User: The target is anaerobic sulfite reductase subunit C from Negativicutes, possibly just one domain of it: MIEQNNVIKQHGRIEQRQTGFVAVRIRTIAGNLTSSQLRKVADLCDKYGRGQLHITTRQSVEIHWVQEHRLNILLQEIHDLGLLLAVRGPRVLTVIACPGRGLCQRGISDTVLLAAQLNELMVGHELPGKTKIALSGCPNSCAKPQISDIGLHGVTIPAVAAGCAGCNSCVQGCKAEAIKVQQYVPHIDSNKCVGCGICIKNCPQQAVVARRRGYAVYVGGKIGRTPMLGTKILSAIPEQEAVFYIQAILDVYNRLSFKGERIGTAIKRIGVETFRQEILTQTEPL

The starting design is a 66-residue minibinder: GEEAFRQELLRIIRRSRKQVKPGEELKEKFFKLLLKRIRNAKDVKMLKQIFDQFRKQLKRFGLKLQ

Modelled complex:
Amino acid sequence: MIEQNNVIKQHGRIEQRQTGFVAVRIRTIAGNLTSSQLRKVADLCDKYGRGQLHITTRQSVEIHWVQEHRLNILLQEIHDLGLLLAVRGPRVLTVIACPGRGLCQRGISDTVLLAAQLNELMVGHELPGKTKIALSGCPNSCAKPQISDIGLHGVTIPAVAAGCAGCNSCVQGCKAEAIKVQQYVPHIDSNKCVGCGICIKNCPQQAVVARRRGYAVYVGGKIGRTPMLGTKILSAIPEQEAVFYIQAILDVYNRLSFKGERIGTAIKRIGVETFRQEILTQTEPL
Amino acid sequence: GEEAFRQELLRIIRRSRKQVKPGEELKEKFFKLLLKRIRNAKDVKMLKQIFDQFRKQLKRFGLKLQ
């Protein structure tokens, strides 16, 4: 039934309420465009739209007021210019990401690299339902991974080493209130720690160090009429293996879900621990 | 048919895997998981999707399709 109007569901095409007009949505990678790309998009907007661009909540750029009979030639020009159309329907949608380690002082993980990998390898692949992926470089979660179908944020797992001088800089900087210093020993409550790594940066004696850096992984979040927070299913996967775990989540979702069902709905039906174990099995080599 | 296509993909993947040098654990894990996905794929559509991903990942690794 939903597939009956494939022309209306064409990638990049966004329906406008005004008869005879459509919007066209151009995808970015982690919100990035070169100045050359931006000039190309602006020229298209002048030629086919009304000279005004909209930046979407998913880091895409929209040209509004495109006459419907001009849609196909505009889509061809976008393709010829090497620009990417936004993906629609029951599939991996445009991945959003913060600037990450390359630019952000709080960034632990390289979200732009992972977003580029996912864009090439997975965006547009069919699934039981639409799947939104969000990547944040740290627990501050600027890309809102906790309300995405699949969400990742960078994490640093601290460990205690020798040499604490009792200065309490780690305690004062820990907004999660996860650290106490007693008798020149830091004690970290792993249940409270959010993995921001500030305690490591604040320790002049290097008595708090990084045990592991990686991504925390959340599944089953969404916004809309019935919002849901995602569940953290993995606390610190290796950054280089993020593509493997995301693929495993998609494979498990595809295998275990009904058509039209979002990941969060499937998890509520199947059980979080069952879903988690299927992912772990999927990521173990034969 | 589907099974013949699956077996051909497995052969291509195994040949391509030989380019992985000792100690390249991430690439080796990729190939092991890829073989698992091919064996578990339930139809030709899924096999074609996995193969498309394989070719793109080879390029990112600097490896050639064999």

Where do they meet?

Reply: Binder helix 2 lies along the target helix running from Gln240 to Asp251 and reaches the target's tail, Thr281 to Leu286. Binder helix 3 faces target Gln117 to Glu126. The site mixes hydrophobic residues, such as Leu121 and Phe244, with several acidic ones. All structures and outcomes here are computed predictions, with no assay behind them.

User: The starting design is our reference. Binder Leu33 rests on target Phe244 and Thr283, while binder Gln53 hydrogen-bonds to target His125, Gln247 and the Leu121 backbone. Is Leu33Asn/Gln53Asn a downgrade?

Reply: Yes, a large predicted downgrade, with no reliable binding pose. Asparagine puts a polar group against an aromatic ring at position 33 and may be too short to keep the hydrogen bonds at 53. Either mutation could be responsible.

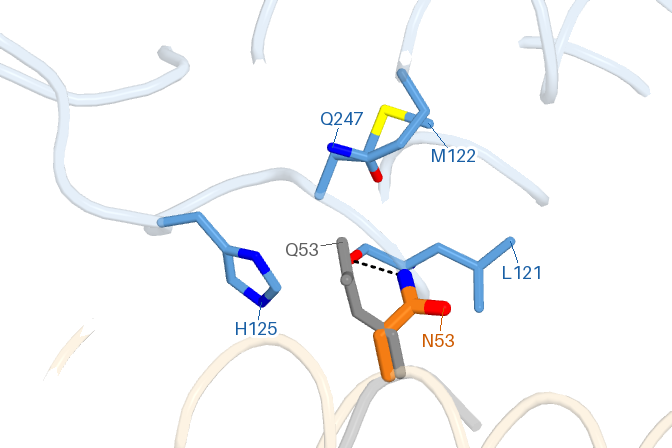
Gln53Asn beside target Leu121, His125 and Gln247, with the old side chain gray, the new one orange and target residues blue. Here and below, any dashes link polar atoms that lie close in one sampled model; the text goes by what most predictions agree on, which may be fewer bonds.

User: Binder Arg37 lies against target Gln247 and forms a salt bridge with Asp251. True or false: Leu33Asn/Arg37Tyr, which also replaces the leucine on target Phe244, would favor binding.

Reply: False; it is predicted to disfavor binding strongly, and the binder's placement becomes uncertain. Losing hydrophobic packing and a charge pair together is a plausible cause, though their shares cannot be separated.

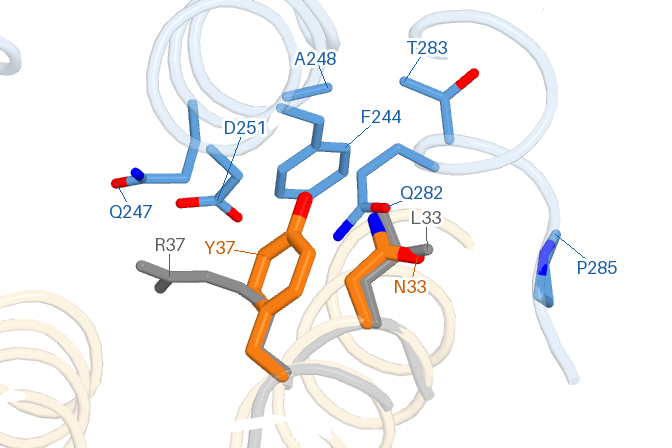
Leu33Asn/Arg37Tyr laid onto the reference pose, near target Phe244, Gln247, Asp251 and Thr283.

User: Arg37Leu changes only that partner of target Asp251. Keep or toss?

Reply: Toss; predicted binding worsens sharply, and no dependable pose emerges. This isolates binder Arg37. Leucine has neither its reach nor its charge, so the target's carboxylate is probably left without a partner.

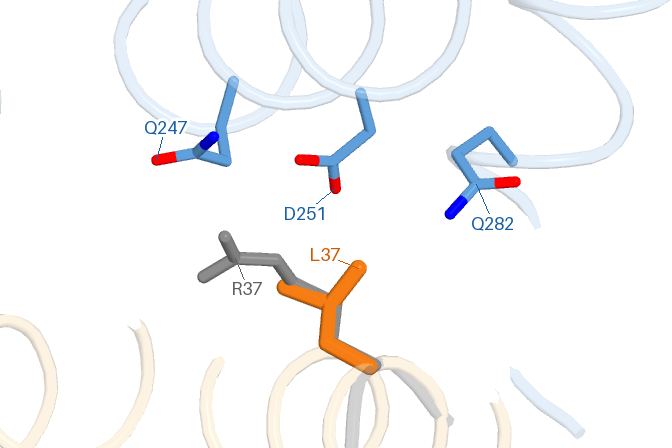
Arg37Leu laid onto the reference pose, near target Gln247, Asp251 and Gln282.

User: Binder Lys32 touches target Pro285, and binder Gln49 touches target His125. What would you expect from Lys32Glu/Gln49His?

Reply: Expect much weaker binding, likely. The complex is too uncertain to read new contacts from. Glutamate may be repelled by the target's acidic tail, which includes Glu284, but the histidine could also contribute.

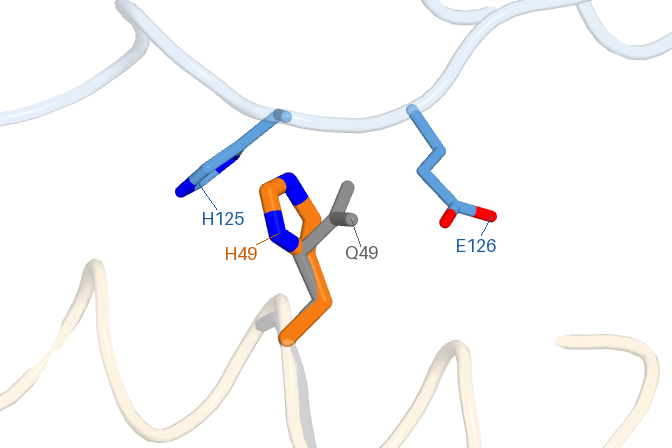
Gln49His laid onto the reference pose, near target His125 and Glu126.

User: Arg37His/Gln53Ile replaces the binder's salt bridge to target Asp251 and its hydrogen bonds around target His125. Should we expect improvement?

Reply: No, expect a steep decline, without a trustworthy pose. Histidine is shorter than arginine and mostly neutral, and isoleucine's side chain cannot hydrogen-bond, so both polar attachments are probably lost.

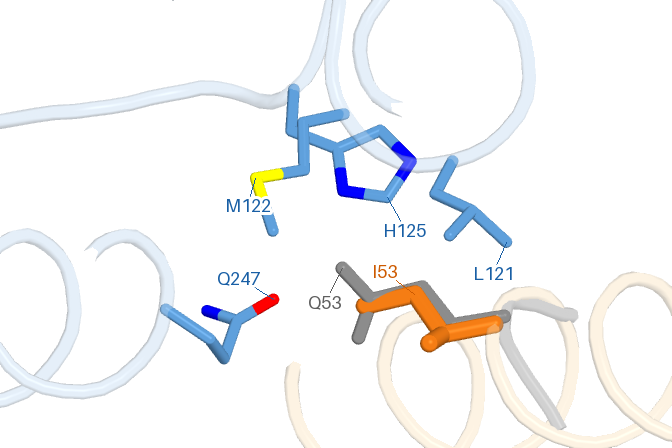
Gln53Ile laid onto the reference pose, near target Leu121, His125 and Gln247.

User: Binder Arg39 only grazes target Leu286. Should Arg39Phe be considered a downgrade from the reference?

Reply: Yes, a predicted downgrade. Phe39 finds no lasting contact, and the packing nearby rearranges: binder Leu26 trades target Phe244 for Glu241, and binder Leu33 trades target Thr283 for Gln247 and Gln282. Removing positive charge near an acidic surface may matter, but position 39's own contacts do not explain the result.

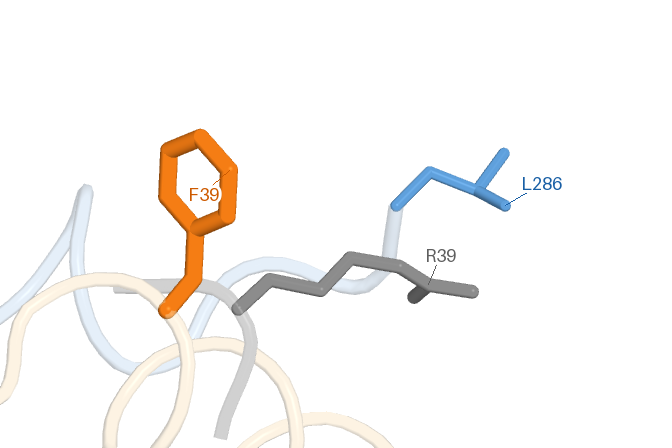
Arg39Phe beside target Leu286.

User: Binder Lys36 hydrogen-bonds to the backbone of target Thr281 and Glu284 and touches Leu286. Binder Gln57 rests on target Leu121. True or false: Lys36Met/Gln57Asn would favor binding.

Reply: False; modelled binding is weaker, and the pose shifts. Binder Met36 lies against target Gln282, while Asn57 still reaches target Leu121. Methionine's side chain cannot donate lysine's hydrogen bonds, which may loosen the hold on the tail, although neither mutation is isolated.

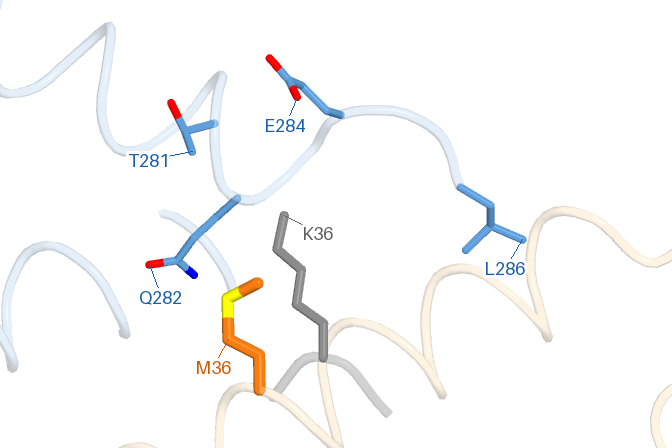
Lys36Met among target Thr281, Gln282, Glu284 and Leu286.

User: Lys36Glu changes just that lysine on the target's tail. Keep or toss?

Reply: Toss; computed binding is far worse, with no convincing pose. Glutamate cannot donate hydrogen bonds to backbone carbonyls either, and it probably repels target Glu284. That would fit a larger loss than in the design with neutral methionine.

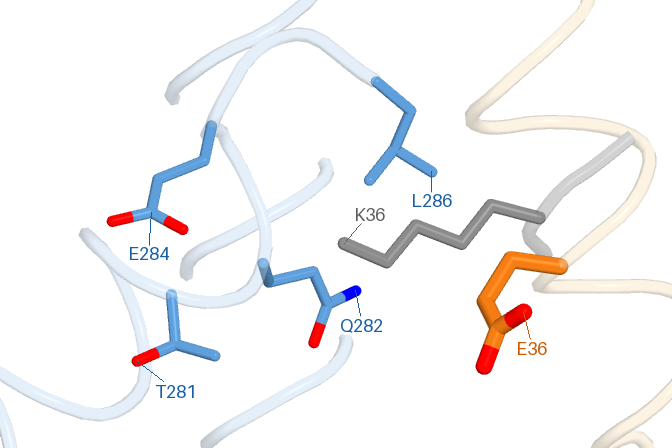
Lys36Glu among target Thr281, Gln282, Glu284 and Leu286.

User: What would you expect from Lys36Arg/Arg37Glu, at the binder positions holding the target's tail and Asp251?

Reply: Expect far weaker binding, probably. The binder cannot be placed reliably. Position 36 stays positive, but position 37 now presents an acid to target Asp251. That reversal is the likelier culprit given Arg37Leu, though arginine at 36 is not thereby shown to be harmless.

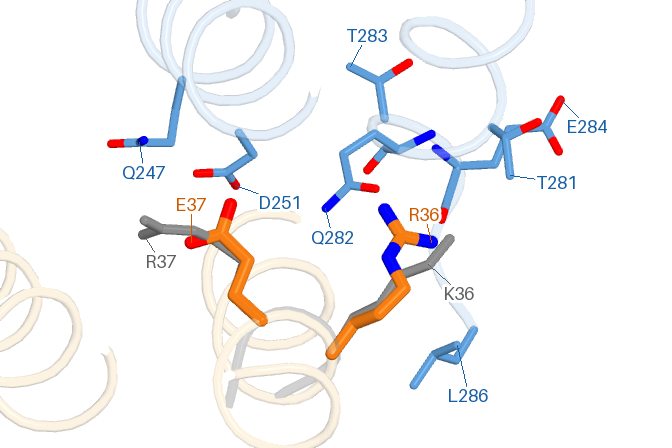
Lys36Arg/Arg37Glu laid onto the reference pose, near target Gln247, Asp251, Thr281 and Glu284.

User: Binder Gln53 links target Leu121, His125 and Gln247. If we introduced Gln53Arg alone, should the binder improve?

Reply: No, expect a large decline, with the pose left unresolved. Glutamine both donates and accepts hydrogen bonds, whereas arginine is longer and only donates. Together with the asparagine and isoleucine designs, this suggests that the spot needs an amide at a particular reach.

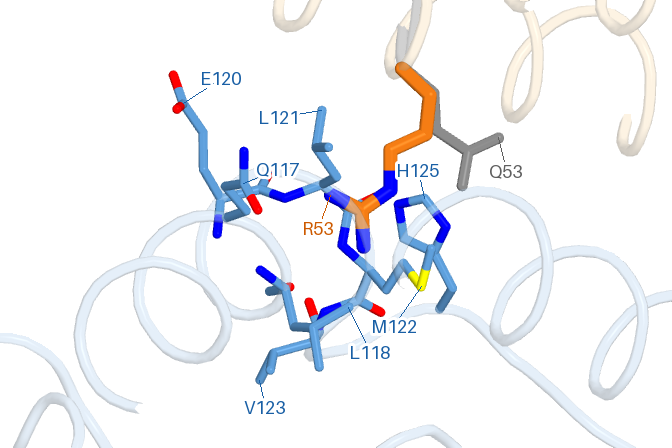
Gln53Arg laid onto the reference pose, near target Glu120, Leu121, Met122 and His125.

User: Binder Gln49 sits against target His125. Would Gln49Tyr be a downgrade?

Reply: No, essentially a lateral move in the prediction. Tyr49 still meets target His125, which may be why the ring is tolerated, while a little packing is lost elsewhere. The starting design remains the reference.

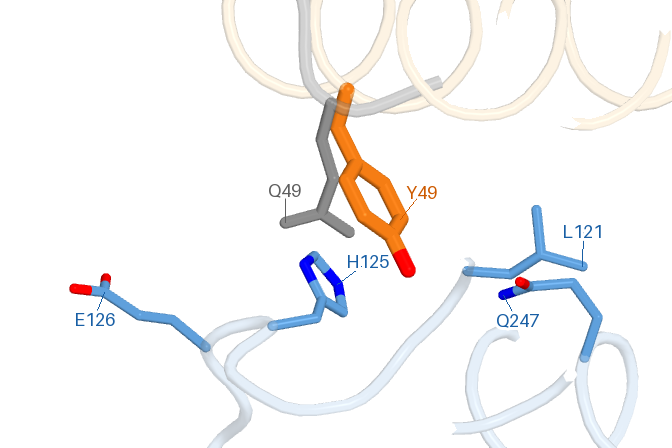
Gln49Tyr with target Leu121, His125, Glu126 and Gln247.

User: Binder Leu33 contacts target Phe244 and Thr283. True or false: Leu33Phe would favor binding.

Reply: True, and the predicted gain is large. Phe33 nestles against target Phe244, Gln247, Ala248 and Leu286. Binder Lys29 gains a hydrogen bond to the backbone of target Leu286, though binder Lys36 loses its own to target Glu284. The broad ring probably fills the space between the target's helix and tail better than leucine does. This design becomes the reference.

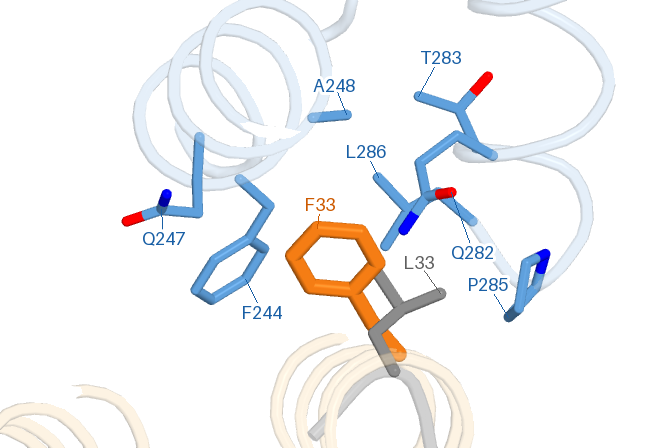
Leu33Phe among target Phe244, Gln247, Ala248 and Leu286.

User: Binder Phe33 now occupies that space, and binder Gln57 just brushes target Leu121 and Phe244. Phe33Ile/Gln57Ile: keep or toss?

Reply: Toss; predicted binding falls steeply. Ile57 contacts target Leu121, but Ile33 reaches only target Phe244, and binder Lys29 lets go of target Leu286. Position 33 seems to need size and shape as well as hydrophobicity, although Ile57 may share the blame.

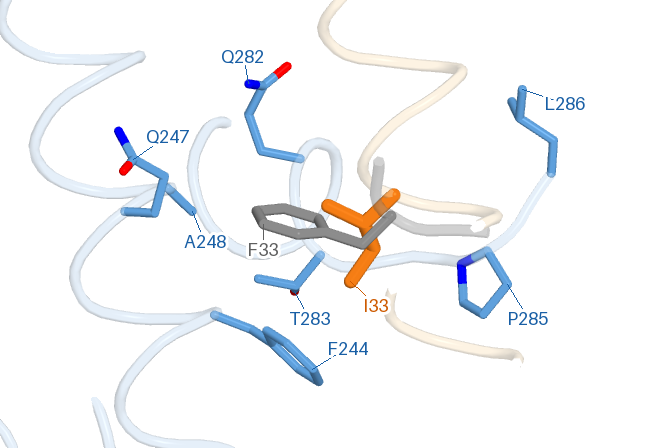
Phe33Ile among target Phe244, Gln247, Ala248 and Leu286.

User: Binder Leu26 lies on target Gln240, Glu241 and Phe244. Binder Arg60 touches target Gln117 and forms a salt bridge with Glu120. What would you expect from Leu26Lys/Arg60Ala?

Reply: Expect much weaker binding, likely. Neither new residue keeps a consistent contact with the target. Lysine is probably a poor substitute for leucine against an aromatic ring, and alanine looks too short to reach across. Which costs more is unclear.

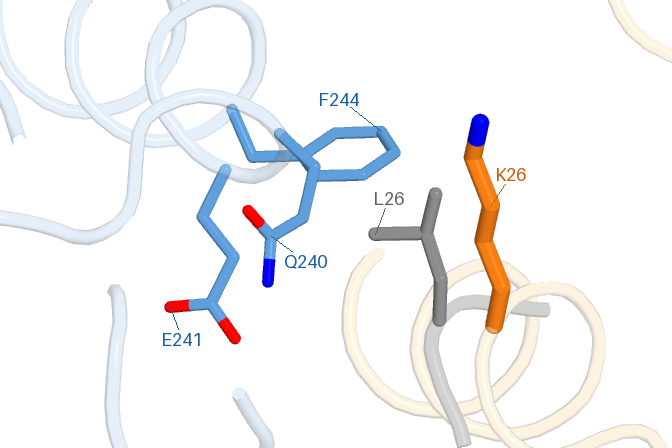
Leu26Lys beside target Gln240, Glu241 and Phe244.

User: Binder Leu34 has no regular contact with the target, while binder Arg60 pairs with target Glu120. Should we expect Leu34Asn/Arg60Met to improve on the reference?

Reply: Yes, improvement is expected. Met60 settles against target Glu120 and Leu121, and Asn34 still makes no persistent contact. Binder Asn40 gains a hydrogen bond to target Gln282, and binder Lys42 meets target Asn254, while binder Gln49 and Gln53 lose hydrogen bonds to target His125 and Leu121, respectively. Methionine's long nonpolar chain may make up for the salt bridge in a way alanine cannot, but Asn34 could act indirectly, so neither earns sole credit. Both mutations carry forward.

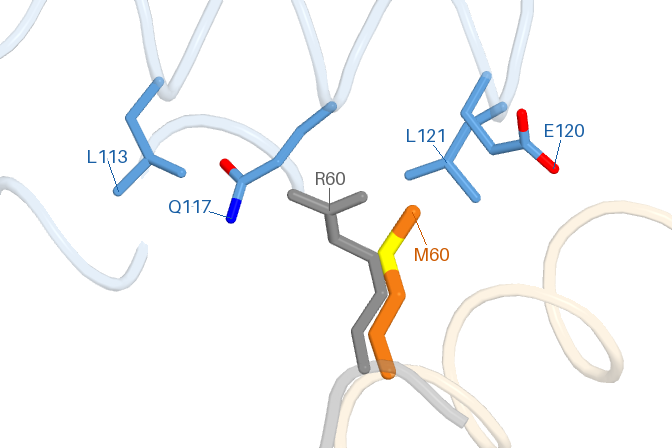
Arg60Met with target Leu113, Gln117, Glu120 and Leu121.

User: Which design comes out best overall?

Reply: Leu33Phe/Leu34Asn/Arg60Met, predicted to bind far better than the start and with a confidently modelled interface: GEEAFRQELLRIIRRSRKQVKPGEELKEKFFKFNLKRIRNAKDVKMLKQIFDQFRKQLKMFGLKLQ

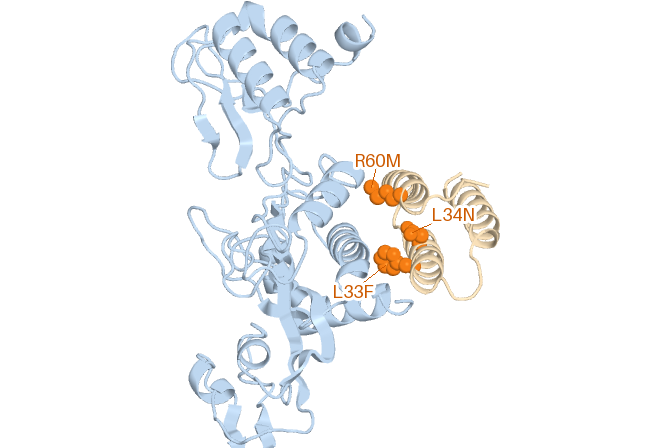
The whole final complex, with the target pale blue, the binder pale orange and side chains that differ from the start as orange spheres.

User: What does this target want from a binder?

Reply: On binder helix 2, the predictions favor phenylalanine at 33, between target Phe244 and the tail, with binder Leu26 and Phe30 also covering Phe244. They favor long, positive side chains around that patch: Arg37 for target Asp251, and Lys36 for the tail's backbone and Glu284. Binder Lys29 and Lys45 also pair with target Glu241 and Glu126, though no mutation probes them.

On helix 3, they favor glutamine at 53, bridging target His125 and Gln247. Binder position 49 tolerates tyrosine, and methionine at 60 suits target Leu121, at least alongside binder Asn34.

They disfavor acids at binder positions 36 and 37, removing Arg37, swapping Gln53, and phenylalanine at 39. With less certainty, because those mutations come in pairs, they also disfavor smaller or polar residues at 33, lysine at 26, glutamate at 32 and alanine at 60.